# Substitutions in a nanobody against holo-[acyl-carrier-protein] synthase

The target is holo-[acyl-carrier-protein] synthase from Pseudomonadota: MTATHIAKPLGGILGHGLDVVDIREFSILFKEPALPFLDRYFTSKELAAAGTGVDRLARLAGRFATKEAVLKALGIGWGDGVSFTDVEVLTSNAGTPTVVLHRSLANLQIERHIESWLVSLSHAGNVAVASVIALGCVS

The starting nanobody, numbered sequentially along its chain: QLQLVESGGGLVQAGGSLRLSCTASGSTDIMGWFRQGPGKEREFVASIDPDGRSTYYVDSVKGRFTISRDNAKNTLYLQMNSLKSEDTAVYYCAALSFPGPSMSVHWGKGTRVTVSS

Predicted structure:
Amino acid sequence: MTATHIAKPLGGILGHGLDVVDIREFSILFKEPALPFLDRYFTSKELAAAGTGVDRLARLAGRFATKEAVLKALGIGWGDGVSFTDVEVLTSNAGTPTVVLHRSLANLQIERHIESWLVSLSHAGNVAVASVIALGCVS
Amino acid sequence: QLQLVESGGGLVQAGGSLRLSCTASGSTDIMGWFRQGPGKEREFVASIDPDGRSTYYVDSVKGRFTISRDNAKNTLYLQMNSLKSEDTAVYYCAALSFPGPSMSVHWGKGTRVTVSS
């Protein structure tokens, strides 16, 4: 009897999301002096990581795109107890972007067996883009 | 699809006052006023957070303009006092909306304000 080979399930990828933000449009609403609105959308860690230089709004736009991409990967929208700060975009010690989910999103990722996220984000010209992949344990 | 309709523009003498309104067809997040003078780029004037508590102004209008919103009526306001000739512009309402998975900035068609000296 040929042993049934155990193929690794393709379900190691549990979701994928992609989002693009126009930095000029983002900047219209989030320029100084409008920046106190930013704490509705970003945590203090995220605001600190964006810095104060000319690229600040582009870096925030990239993080915003990452939050949108996470919700797309989960197949859900904002609202119903889900806020923008429930997806926190951080930088690892190696300088790579990571995400931490909070509150109801943290519970949702446990329910869906999501263990980690691959995150890539970049900006160039007037465009910020983010791609995320939800990764899970094979049972 | 979110629609924004401005009203209240007109001709006013310097030192006078004018109140602009912008009615949204649905729920909005951050709202603001922008303006475009003749031959100039569109510039930020004022913005207000969704609950109406935090307001922000470009320096040239601080102390003269007041932004407010009435969420029960989906209406944004701009009270403009002590108007100057440099305030002459088309004033645009803008609103941020998060329908579905994408951020959207929505614009009205504008209302003209002319300040005569």

All structures and outcomes here are computed predictions, and none has been checked by experiment.

## L96->F, F98->V, M103->W, V105->R

Problem: Binder L96 touches target L29 and F30, F98 touches target W78 and F84, and V105 touches target L29. Binder M103 meets target F26 and F64 and makes a backbone hydrogen bond to E68. What if all four change?

Solution: The step is predicted to be harmful and is dropped. No reliable pose emerges, though arginine may be a poor partner for the target's nonpolar L29.

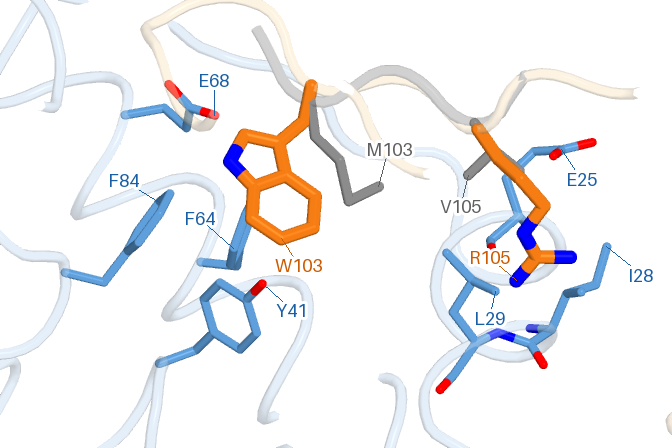
M103->W and V105->R are overlaid on the earlier pose near target L29 and F64, with old side chains gray, new ones orange and target residues blue. In every panel, a dashed line is a polar contact in that particular model; a bond that most other predictions lack is treated as absent in the text.

## P50->V, Y56->F, S102->I, V105->K

Problem: Binder P50 rests on target R40, Y56 on target P33, A34 and P36, and V105 on target L29. Binder S102 grazes target D19, E68 and K72. How do these substitutions fare?

Solution: They are predicted to be harmful, so the starting design stays. Placement is uncertain, but a charge at 105 is again a suspect.

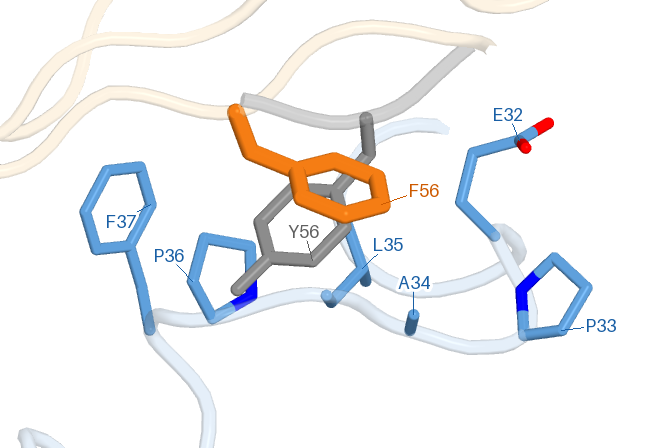
Y56->F is shown beside target P33, A34 and P36.

## S54->D, P101->K

Problem: Binder S54 lies against target F37, while P101 skims target D19 and K72. Can these positions take charges?

Solution: The pair is predicted to be harmless, but brings no gain and is not kept. Binder D54 nearly leaves target F37, and Y56 loses target A34. Binder K101 meets target K72 and hydrogen-bonds to the I76 backbone, while binder S102 bonds to target D19 and K72. Gains and losses may cancel.

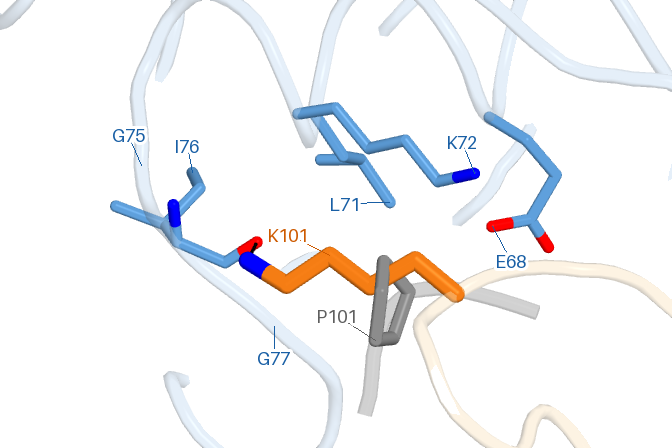
P101->K appears with target K72 and I76.

## I48->V, D49->N, Y56->I, L96->R

Problem: Binder D49 contacts target F37, which binder I48 only brushes. Binder Y56 covers target P33, A34 and P36, and L96 covers target L29 and F30. What does replacing them do?

Solution: This combination is predicted to be harmful and is discarded. With no dependable pose, one can only suspect that arginine suits the hydrophobic surroundings of 96 badly.

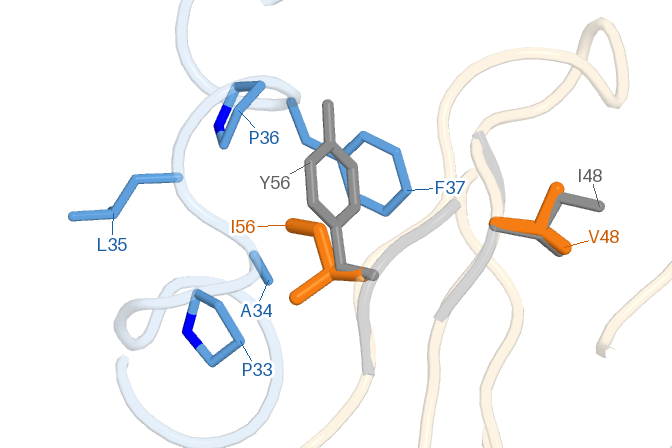
Y56->I and I48->V are overlaid on the earlier pose near target P36 and F37.

## P50->S, L96->I, P101->Y, S102->T

Problem: Binder P50 touches target R40, and L96 touches target L29 and F30. Binder P101 and S102 scarcely reach target D19 and K72. Do these substitutions matter?

Solution: Together they are predicted to be harmless, and are not adopted. The pose is unresolved, so contacts cannot explain the tie.

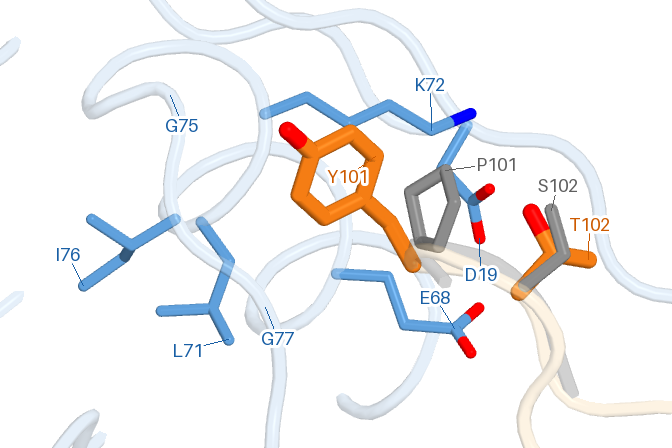
P101->Y and S102->T appear near target D19, E68 and K72.

## L96->K, F98->K

Problem: Binder L96 sits on target L29 and F30, and F98 on target W78 and F84. What happens with two lysines?

Solution: The pair, predicted to be harmful, is set aside. No trustworthy pose results; burying charges against nonpolar side chains is probably costly.

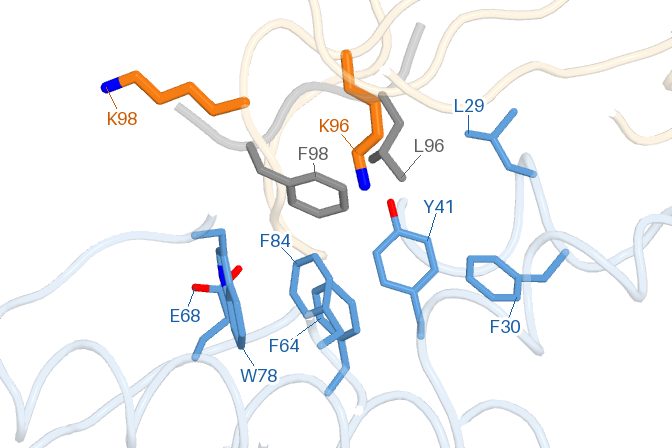
L96->K and F98->K are drawn with target L29, F30, W78 and F84.

## D29->N, I48->T

Problem: Binder D29 forms a salt bridge with target R40 and a hydrogen bond with target Y41. Binder I48 grazes target F37. How do similarly sized polar replacements perform?

Solution: They are predicted to be harmful and go no further. Neutral asparagine cannot form the salt bridge, a plausible cause, although the pose is uncertain and I48->T may contribute.

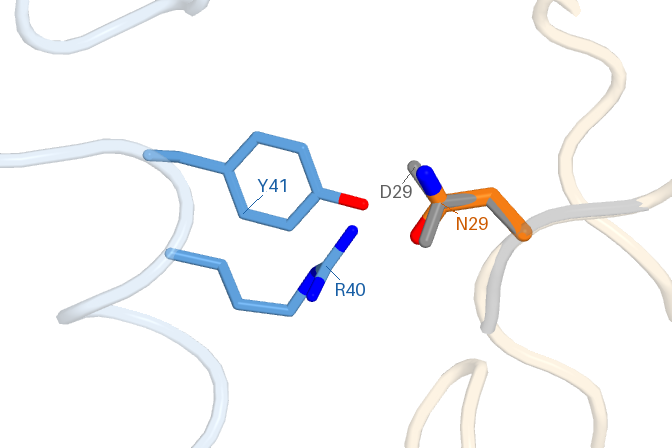
D29->N is overlaid on the earlier pose beside target R40 and Y41.

## D49->G, Y56->L, L96->V, G100->S

Problem: Binder D49 touches target F37, Y56 touches target P33, A34 and P36, and L96 touches target L29 and F30. Binder G100 has no stable partner. What follows from mostly smaller side chains?

Solution: The step is predicted to be harmless, leaving the best design so far unchanged. Binder L56 keeps only target P36, V96 keeps only target L29, and G49 and S100 make no lasting contact. The lost contacts apparently matter little in this pose.

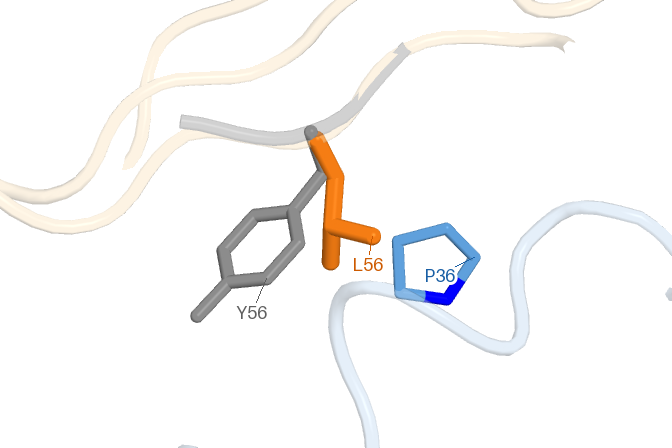
Y56->L is shown at target P36, with the old binder overlaid on the new pose.

## I30->R, S54->R

Problem: Binder I30 lies on target F37 and Y41, and S54 on target F37. Can arginines stand in?

Solution: The exchange is predicted to be harmless, though it is not retained. Binder R30 holds only target Y41, R54 holds target F37, and Y56 loses target A34. Arginine can lie along aromatic rings, which may explain the tolerance.

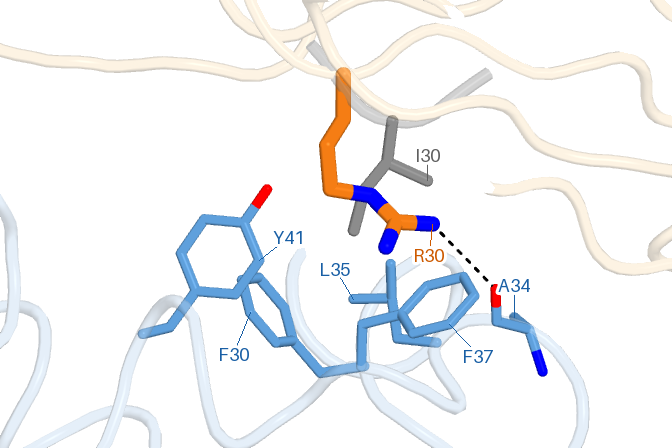
I30->R appears with target F37 and Y41.

## D49->E, L96->F, F98->I, V105->I

Problem: Binder D49 contacts target F37, L96 contacts target L29 and F30, F98 contacts target W78 and F84, and V105 contacts target L29. What if shapes change while charges stay the same?

Solution: This is predicted to be very helpful and becomes the best design so far. The pose shifts, and binder E49 forms a salt bridge with target R40. Binder F96 covers target L29 and F37; I98 nestles among target L29, F30, F37 and Y41; and I105 spans target E25, I28 and L29.

Binder F44 gains target E32, A34 and L35, while binder D29, P50 and Y56 lose contacts with target Y41, R40 and P33, respectively. Fuller packing on the helices and glutamate's longer reach probably outweigh the losses, but no single substitution can claim the credit.

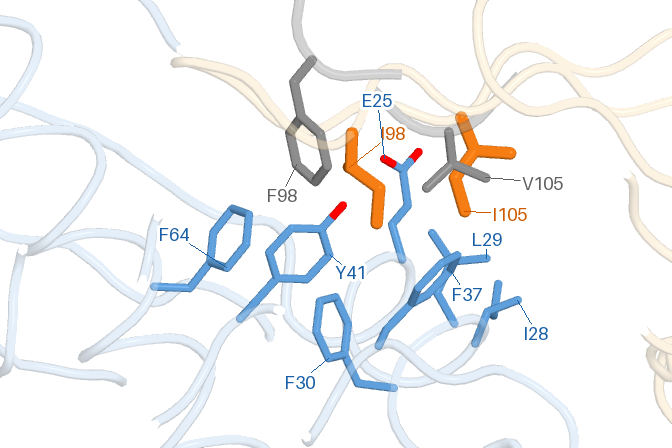
F98->I and V105->I are shown against target I28, L29, F30 and Y41.

## E49->W, Y56->M, I98->F, S102->R

Problem: Binder E49 now pairs with target R40, Y56 rests on target L35 and P36, and I98 on target L29, F30, F37 and Y41. Binder S102 brushes target E68. How do mostly bulkier residues fare?

Solution: They are predicted to be very harmful and are rejected. No clear pose remains. Removing the acid at 49 and crowding the site at 98 are both plausible causes.

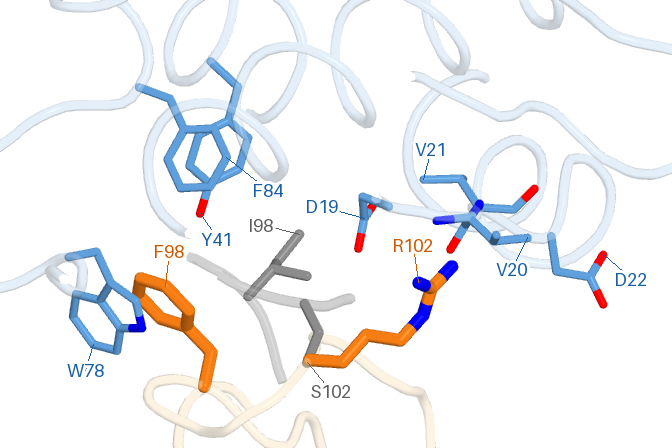
I98->F and S102->R are overlaid on the earlier pose near target D19, Y41 and W78.

## Y56->I, F96->L, I98->F, P99->F

Problem: Binder Y56 meets target L35 and P36. Binder F96 and I98 share target L29 and F37, and binder P99 meets target Y41, W78 and F84. What if 96 and 98 revert while the other two change?

Solution: The result is predicted to be harmful and is not kept. In a shifted pose, binder I56 touches target P36 and F37, L96 touches target L29 and Y41, and F98 returns to target W78 and F84, while F99 lacks a steady partner. The salt bridge to target R40 passes from binder E49 to D29, and binder F44 loses target E32 and L35. Much of the improved packing seems undone.

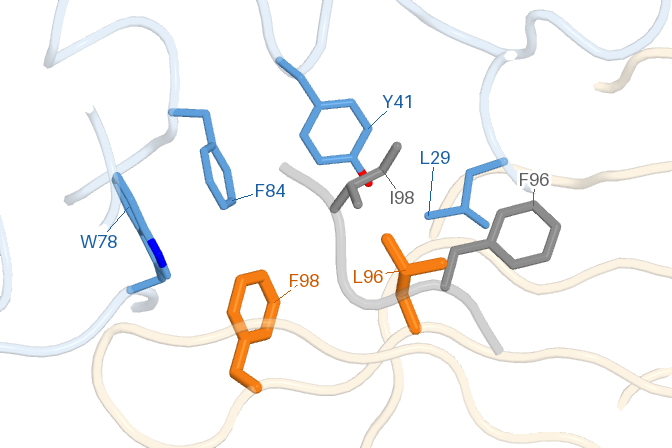
I98->F and F96->L appear with target L29, Y41, W78 and F84, the old binder overlaid on the new pose.

## I30->W, M103->F

Problem: Binder I30 touches target F37, and M103 touches target E25 and F26. What do aromatic rings do here?

Solution: The two are predicted to be helpful, and both are carried forward. Keeping the old contacts, binder W30 adds target P36, and F103 adds target L29 and F64. The rings likely bury more hydrophobic surface, though their contributions cannot be separated.

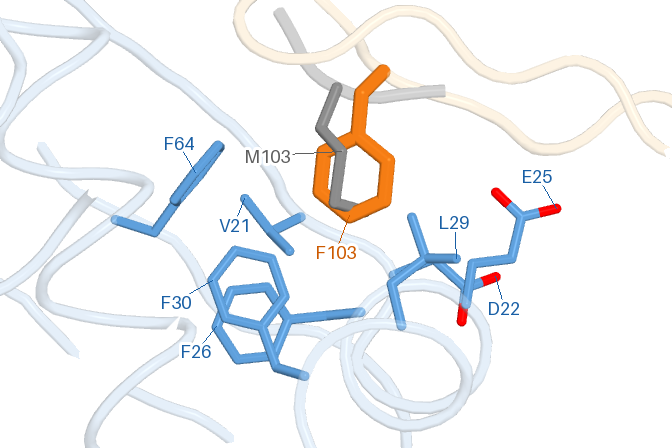
M103->F is drawn among target E25, F26, L29 and F64.

## G100->P, S104->N

Problem: Binder G100 only skims target E68 and W78, and S104 skims target E25. How much do these positions matter?

Solution: The substitutions are predicted to be very harmful and are dropped. Binder P100 grazes target E68, K72 and W78, and N104 has no stable contact. Nearby, binder I98 loses target F30 and its backbone hydrogen bond to target Y41, and binder P99 also loses that tyrosine. Proline may forbid a loop shape that glycine allows, although S104->N could share the blame.

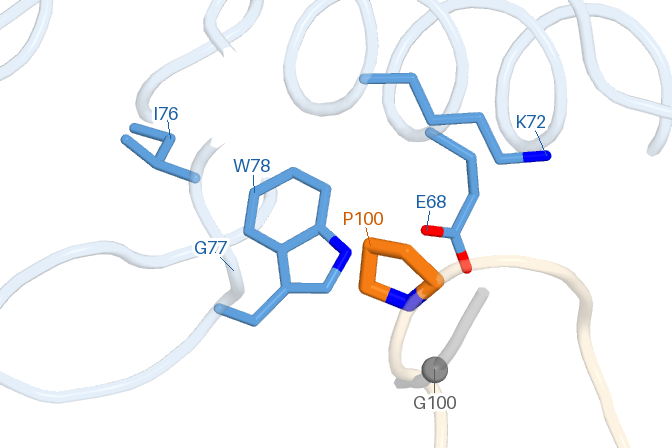
G100->P appears near target E68, K72 and W78.

## P50->S, F96->I, I98->F, F103->M

Problem: Binder P50 has no steady partner. Binder F96 covers target L29 and F37, I98 covers target F30, F37, Y41 and F64, and F103 covers target E25, F26, L29 and F64. Are these hydrophobic side chains interchangeable?

Solution: The step is predicted to be very harmful and is discarded. Binder S50 stays free and I96 keeps both partners, but F98 reaches only target W78, while binder P99 loses target Y41 and W78. Binder M103 meets target F30 and F64, with a backbone hydrogen bond to E68. Every step containing I98->F loses ground, suggesting a poor fit for the ring, though none tests it alone.

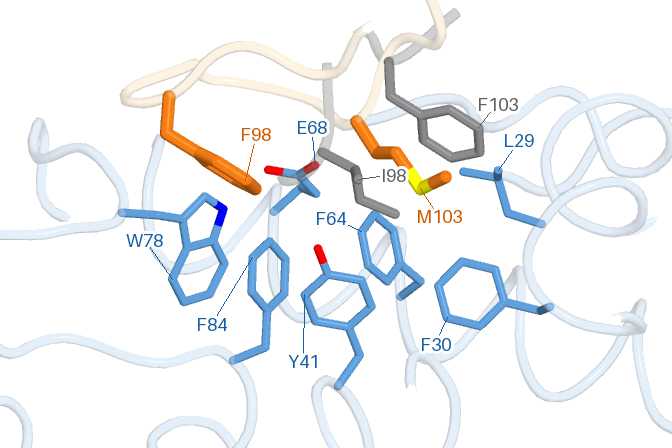
F103->M and I98->F are shown with target F30, F64, E68 and W78.

## What this target wants from a binder

The best design overall carries I30->W, D49->E, L96->F, F98->I, M103->F and V105->I: QLQLVESGGGLVQAGGSLRLSCTASGSTDWMGWFRQGPGKEREFVASIEPDGRSTYYVDSVKGRFTISRDNAKNTLYLQMNSLKSEDTAVYYCAAFSIPGPSFSIHWGKGTRVTVSS

It is predicted to be far better than the start, with a confidently modelled interface.

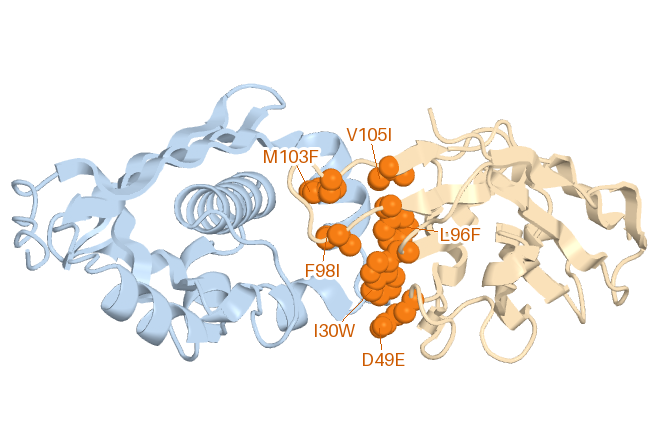
The final complex shows the target in pale blue and the binder in pale orange, with substituted side chains as orange spheres.

The predictions favor closely fitted hydrophobic side chains over target F26, I28, L29, F30, F37, Y41 and F64. On the binder, that means aromatic rings at 30, 96 and 103 and branched aliphatic chains at 98 and 105. Binder P99 covers target Y41, W78 and F84, binder F44 and Y56 hold the stretch around target L35, and glutamate at 49 pairs with target R40.

Judging from combined substitutions, the predictions argue against positive charges at binder 96 and 105, phenylalanine at 98 in the final pose, proline at 100 alongside asparagine at 104, and removing the acid that pairs with target R40.